Student: The target is an ASCH domain-containing protein from Bacillota: MMKHEMKLNNGPFKNIKNGTKTIELRLNDEKRQLLKIKDLIEFTNRETLEQLLVEIENLYHYPSFEELYKHFDKVAMGYKEDEGADPKDMEEYYSKEEQEKYGVLGIEIKKVR

The starting antibody Fv, numbered sequentially along each chain, is: VH: QVQLVQSGAEVKKPGSSVKVSCKASGGSLSDFILSWVRQAPGQGLEWMGWIMTFDDRTNYAQKFQGRVIITADESSNTAYMELNSLKSEDTAVYYCAKRPIPTRENRNKGRTHSLDIWGQGTMVTVSS VL: DIVLTQTPLSLPVSLGDQASISCRSSQSLVDSDGNTFFHWYLQKPGQSPKLLIYKVSNRASGVPDRFSGSGSGTDFTLKISRVEAEDLGVYFCSQSDKDFRATFGAGTKLELK

Predicted complex (target, then binder):
Amino acid sequence: MMKHEMKLNNGPFKNIKNGTKTIELRLNDEKRQLLKIKDLIEFTNRETLEQLLVEIENLYHYPSFEELYKHFDKVAMGYKEDEGADPKDMEEYYSKEEQEKYGVLGIEIKKVR
Amino acid sequence: QVQLVQSGAEVKKPGSSVKVSCKASGGSLSDFILSWVRQAPGQGLEWMGWIMTFDDRTNYAQKFQGRVIITADESSNTAYMELNSLKSEDTAVYYCAKRPIPTRENRNKGRTHSLDIWGQGTMVTVSS
Amino acid sequence: DIVLTQTPLSLPVSLGDQASISCRSSQSLVDSDGNTFFHWYLQKPGQSPKLLIYKVSNRASGVPDRFSGSGSGTDFTLKISRVEAEDLGVYFCSQSDKDFRATFGAGTKLELK
């Protein structure tokens, strides 16, 4: 059982902290391929340096964020209710070609009490 | 507006290493992709690599793979480029430059992939 | 590997002249979404490069309308309708690929006769 260190911008961090965001989205790159169910993730807020410990409840693999977005509620992924969820938002971090090469990962998380 | 300020000029001997800093102000390093580009005297521009601090990813040009290390210290909002095993051919001005990551509010205007803000450059001279 | 070939390498002009700079790519720069991430930079003497034109034809903020970019696929052109003293320097074409890597042309020096 491993502890992984990851970073978040303030918005997603607060949404995980308040419980509305339960799915973190990443490229399934070499670092993310090490994640296993029941491992811990320690998130650090990039702005405040506050830390948050979560447990991986499930890992969902898809060929692209276009496909992934079809399977999760947008609020669980970190969108507001009045916001449009667009998988192309992820292309600013992860190109279509990188998504095709590695696949993408939905990380279902639960705060550790 | 984001500004990028680099460390001062350096004179190095062949076989040594150099580490150039690039401090961002007016924005967080996590808000963009930071590239390093060099320019030998009288020559063109050569992309060396980038860092995306959001998820600790780097990408290096094949020519520099194994010799360049790009890092960041988010607490000081400063990126670094270290070039090892210096040769006289590495004499150049080294620039940091950013690619913006657009916000959700400006989706339609944001996907440029251009280097919109550049540091002032750092002259590195490698001589025996 | 994408190679960008600029012509001419040196362009002597008189103030008020029209100037034209060409850049040719070794392969098409149109991506699968129909985007062309091709840019022009101007490096004035003693200065860092500055973004001039992005995505073929879009002027960066503060760039005068005497600058225009055009082209498609593999062939691109930068035009200056009336050269002014502040326009002197080295012009670089550039492309950004799907992994956010960049390549540059060798540069075109715009200089007085």

Tutor: All the structures and binding effects we discuss are computed predictions, not measurements.

Student: I'm worried VH F54D might wreck binding. Should I be?

Tutor: Yes, binding is predicted to worsen. In CDR-H2, VH F54 rests against target N9 and Y93 and makes a backbone hydrogen bond to target R46. The mutant cannot be placed reliably, so lost aromatic packing is only a plausible cause. The starting design remains our reference, the best so far.

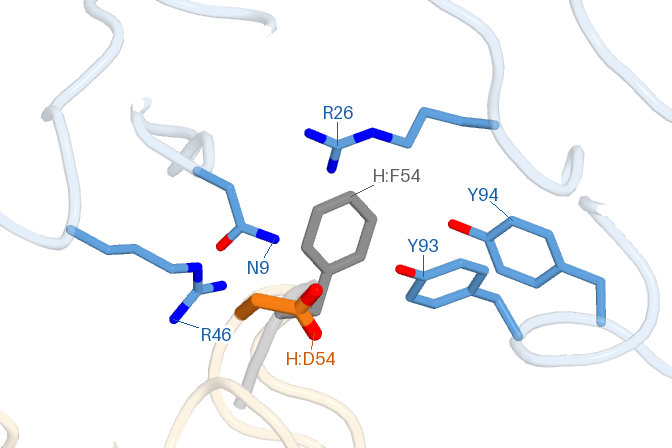
VH F54D is laid onto the earlier pose beside target N9, R26, R46, Y93 and Y94, with the old side chain gray, the new one orange and target residues blue. These views use one predicted model apiece and draw its polar contacts as dashes; the text counts only contacts that most of the models share.

Student: Is binding increased, decreased or unchanged by VH F54S?

Tutor: Decreased, in the prediction, and again the pose is uncertain. Serine is neutral, so aspartate's charge is unlikely to be the whole problem. Both lack the broad ring that lies against target Y93.

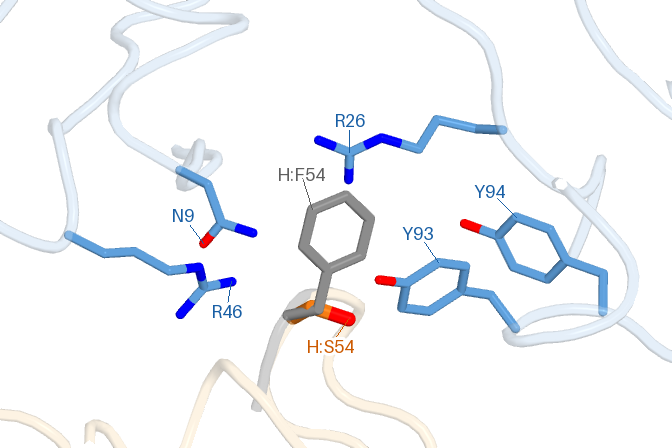
VH F54S is shown with target N9, R26, R46, Y93 and Y94.

Student: Compared with the reference, does VL D99N improve binding?

Tutor: Yes, predicted binding improves. In CDR-L3, VL D99 sits near another negative charge, target E98. Asparagine is similar in size but neutral, and it hydrogen-bonds to target S95 and E97 while packing against E97. Relief of repulsion probably helps, even though VH D56 loses its salt bridge to target K7. This mutant becomes the reference.

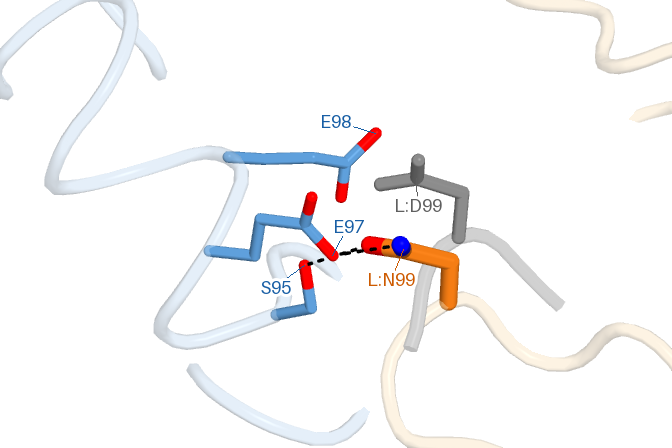
VL D99N is shown with target S95, E97 and E98.

Student: Should I worry about VH I33L together with VH H113R?

Tutor: No, the pair is expected to enhance binding, and both carry forward. In CDR-H3, VH H113 hydrogen-bonds to target E92, whereas the positive arginine forms a salt bridge with it. In CDR-H1, VH I33 only grazes that glutamate, and leucine makes no lasting contact. The bridge is an appealing explanation, but neither mutation is tested alone.

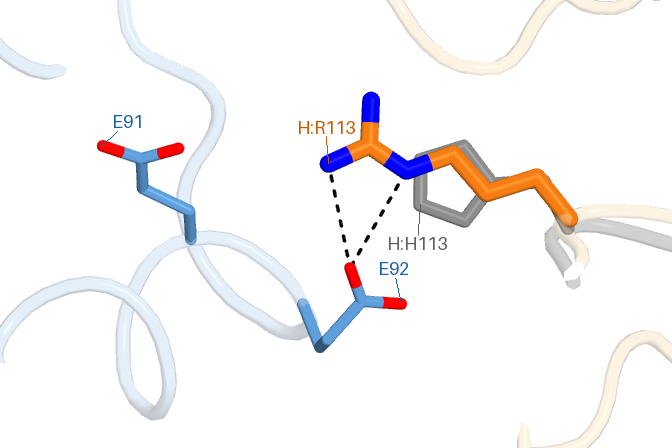
VH H113R is shown with target E91 and E92.

Student: How would you classify the effect of VL D97L on binding?

Tutor: Greatly increased, by prediction, making this the reference. Neither side chain at this CDR-L3 position touches the target steadily, so direct contacts don't explain it. Nearby, VL F100 regains packing against target Y93, lost in the previous mutant, while the hydrogen bonds of VL K98 and N99 change. Perhaps leucine settles the loop differently, or shedding a negative charge suits this acidic region.

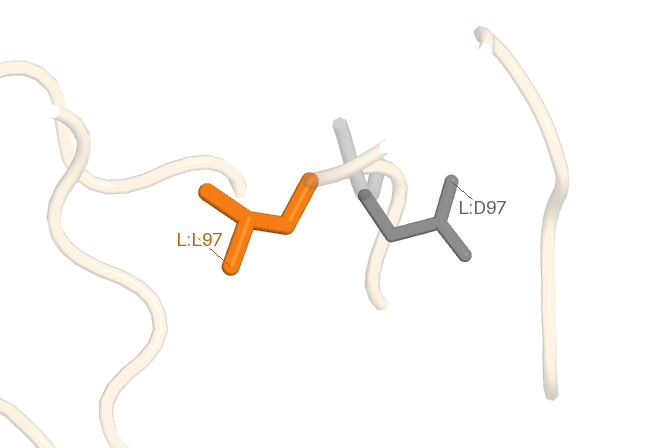
VL D97L is shown, with no target residue near enough to draw.

Student: Does the VL F100L mutant bind better than the reference?

Tutor: No, modelled binding declines. The ring of VL F100, in CDR-L3, spans target E92, Y93, Y94 and S95. Leucine reaches only S95, and VL N99 loses its hydrogen bond to that serine. Being hydrophobic seems insufficient without the ring's breadth.

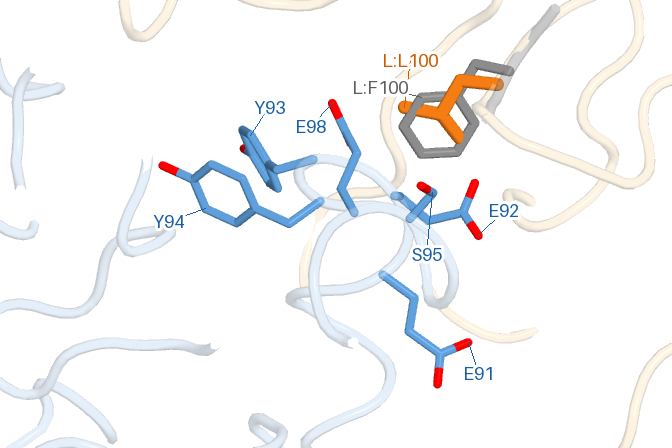
VL F100L is shown with target E91, E92, Y93, Y94, S95 and E98.

Student: Could VH R57I with VH R99K damage binding?

Tutor: Yes, it is predicted to weaken. VH R57, in CDR-H2, pairs with target E98, hydrogen-bonds to the backbone of target Y93 and lies against target Y94. Isoleucine packs against target L27 and Y94 but supplies neither polar contact. In CDR-H3, VH K99 keeps arginine's salt bridge to target E92 but drops the hydrogen bond to its backbone. Either loss could matter.

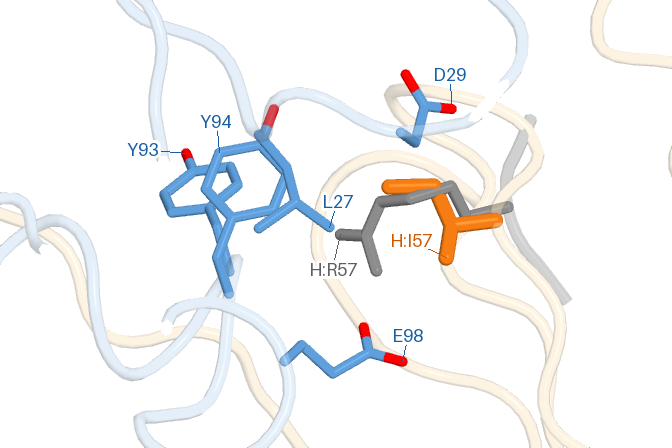
VH R57I is shown with target L27, D29, Y93, Y94 and E98.

Student: For VH R104H plus VL F100R, is binding increased, decreased or unchanged?

Tutor: Decreased, as computed. VH R104, in CDR-H3, forms a salt bridge to target E83, hydrogen-bonds to the backbone of target G78 and packs against target Y79, E83 and D89. Histidine instead meets target G11 and K80. VL R100 gains a salt bridge to target E98 but gives up the ring's packing. Other arginines lose hydrogen bonds to the target backbone, suggesting a shifted fit that we cannot pin on either mutation.

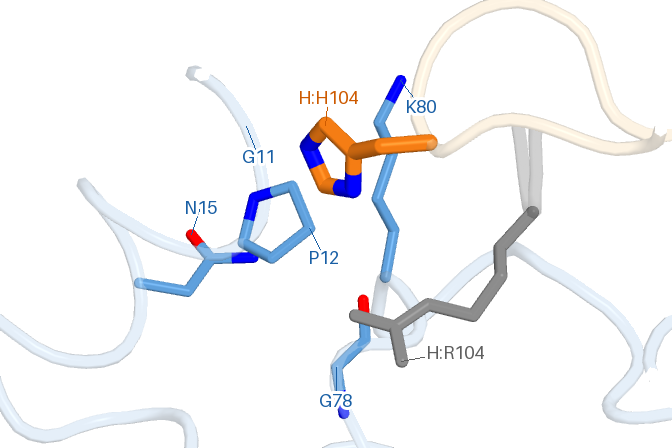
VH R104H is shown with target G11, P12, N15, G78 and K80, with the old binder laid onto the new pose.

Student: Does VH R57E with VL D31N improve on the reference?

Tutor: No, predicted binding falls sharply. VH E57 still touches target Y94, but loses the backbone hydrogen bond and puts a negative charge beside target E98. In CDR-L1, VL D31 brushes target K96, and asparagine just skims target E91, while nearby VL D33 loses its salt bridges. Charge reversal is a likely contributor, though it isn't isolated.

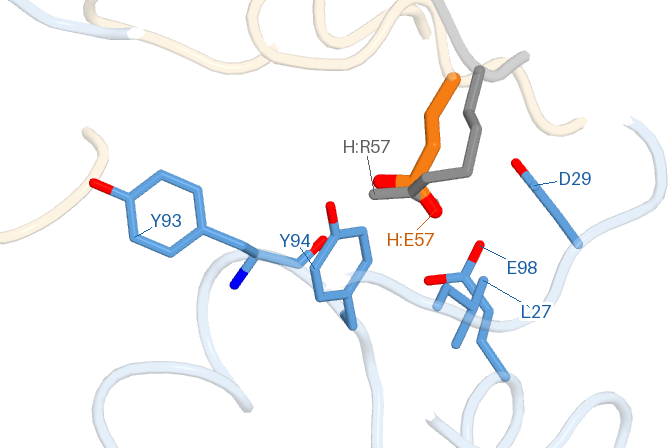
VH R57E is shown with target L27, D29, Y93, Y94 and E98.

Student: Should I be concerned about combining VH I101W and VL N99H?

Tutor: Yes, binding is expected to be much weaker. VH I101, in CDR-H3, fits against target E92 and Y93. Tryptophan packs against and hydrogen-bonds to that tyrosine but leaves the glutamate. VL H99 keeps the contacts with target E97 but loses the hydrogen bond to target S95. These modest changes hardly explain so large a drop, although the bulkier rings may fit poorly.

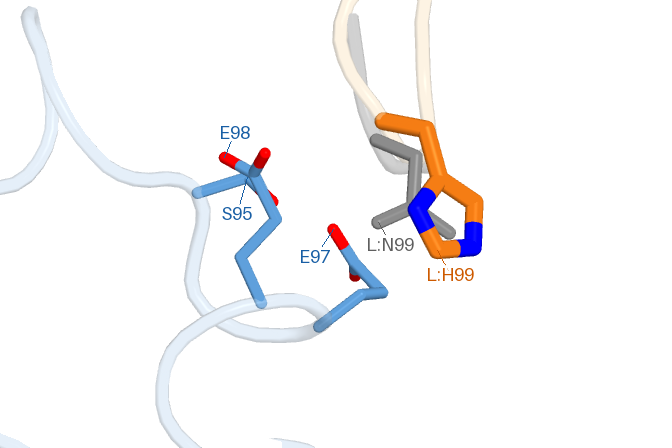
VL N99H is shown with target S95, E97 and E98.

Student: How would you classify binding after VH E105G?

Tutor: Essentially unchanged in the prediction, so the reference stays. Neither residue at this CDR-H3 position holds a contact with the target. Removing a negative charge apparently doesn't help everywhere.

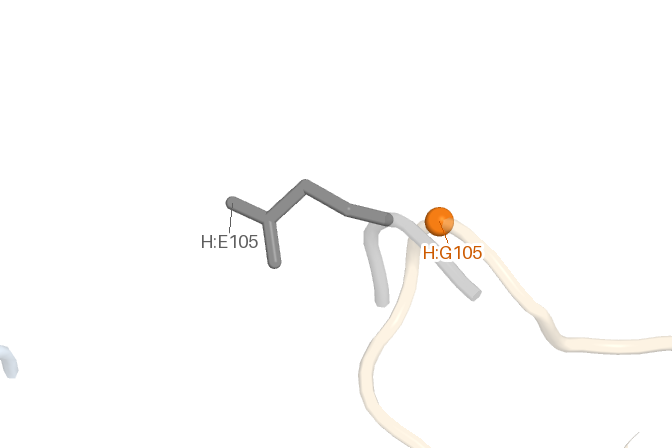
VH E105G is shown, with no target residue near enough to draw.

Student: Is binding better with VL D33N than in the reference?

Tutor: No, computed binding declines. VL D33, in CDR-L1, forms salt bridges to target K88 and K96, despite lying near target E91. Asparagine still packs against target K88 and turns the repulsion into a hydrogen bond, but forfeits the bridges. Here the charge seems to earn more than it costs.

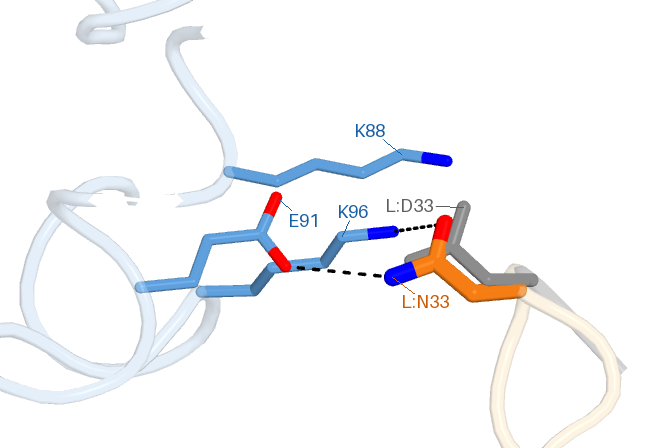
VL D33N is shown with target K88, E91 and K96.

Student: Need I worry about VL N99S?

Tutor: No, it seems to leave predicted binding alone, and the reference keeps asparagine. Serine retains the backbone hydrogen bond to target E97 but loses the packing there and the bond to target S95. That suggests VL D99N helps mainly by removing charge, more than by adding those contacts.

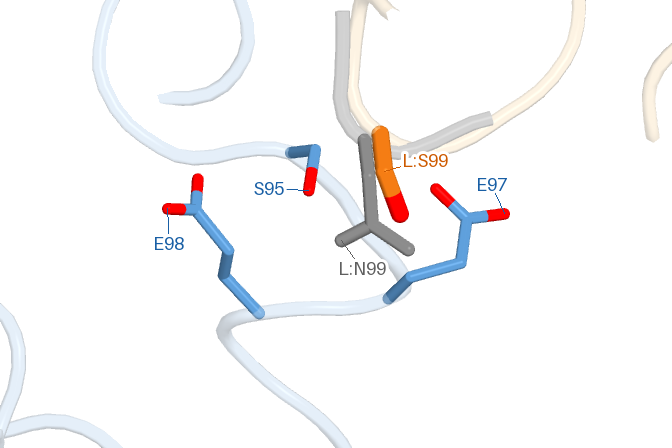
VL N99S is shown with target S95, E97 and E98.

Student: Does VL F100V leave binding increased, decreased or unchanged?

Tutor: Greatly decreased, according to the prediction. Valine touches only target E98, abandoning the stretch from E92 to S95. VL D33 also loses its bridge to target K96, and VL N99 its backbone bond to target E97. Together with leucine, this suggests that smaller side chains cannot fill the ring's place.

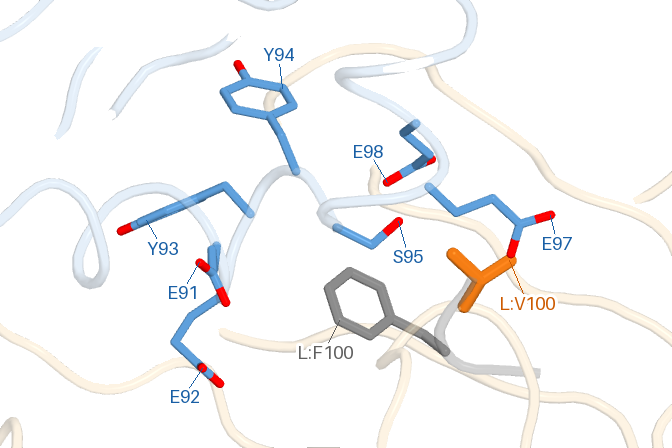
VL F100V is shown with target E91, E92, Y93, Y94, S95, E97 and E98.

Student: Which design comes out best overall?

Tutor: The one carrying VH I33L, VH H113R, VL D97L and VL D99N. It has a confidently modelled interface and is predicted to bind far better than the start: VH: QVQLVQSGAEVKKPGSSVKVSCKASGGSLSDFLLSWVRQAPGQGLEWMGWIMTFDDRTNYAQKFQGRVIITADESSNTAYMELNSLKSEDTAVYYCAKRPIPTRENRNKGRTRSLDIWGQGTMVTVSS VL: DIVLTQTPLSLPVSLGDQASISCRSSQSLVDSDGNTFFHWYLQKPGQSPKLLIYKVSNRASGVPDRFSGSGSGTDFTLKISRVEAEDLGVYFCSQSLKNFRATFGAGTKLELK

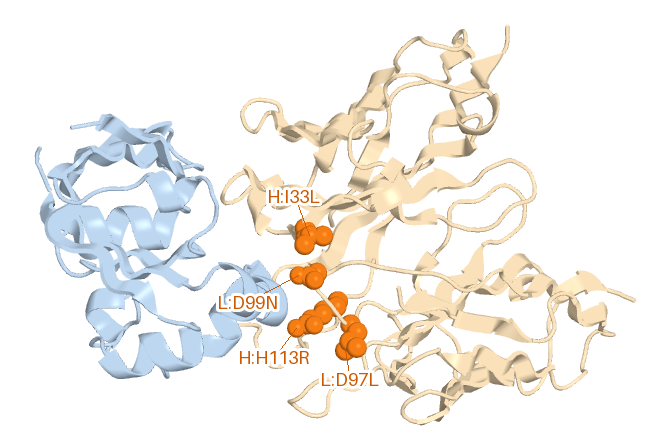
The whole final complex is shown with the target pale blue, the binder pale orange and side chains that differ from the start as orange spheres.

Student: So what does this target want from a binder?

Tutor: The predictions favor aromatic packing around target Y93, supplied by VH F54 and VL F100, with VH M52 and I101 alongside. They also favor arginines facing the target's acids: VH R57 at target E98, VH R99 at target E92 and VH R104 at target E83, though these are changed only in paired mutants. VH R107 and R111 reach target D89 but are untested.

Charge should match its surroundings. The predictions favor aspartate at VL 33, beside the target's lysines, but neutral asparagine or serine at VL 99, near target E98. They also favor leucine at VL 97, apparently indirectly, and VH L33 with R113 as a pair, although neither is among the final design's steady contacts.

They argue against shrinking either phenylalanine or placing acids beside target E98, and, less certainly, against bulky rings at VH 101 and VL 99.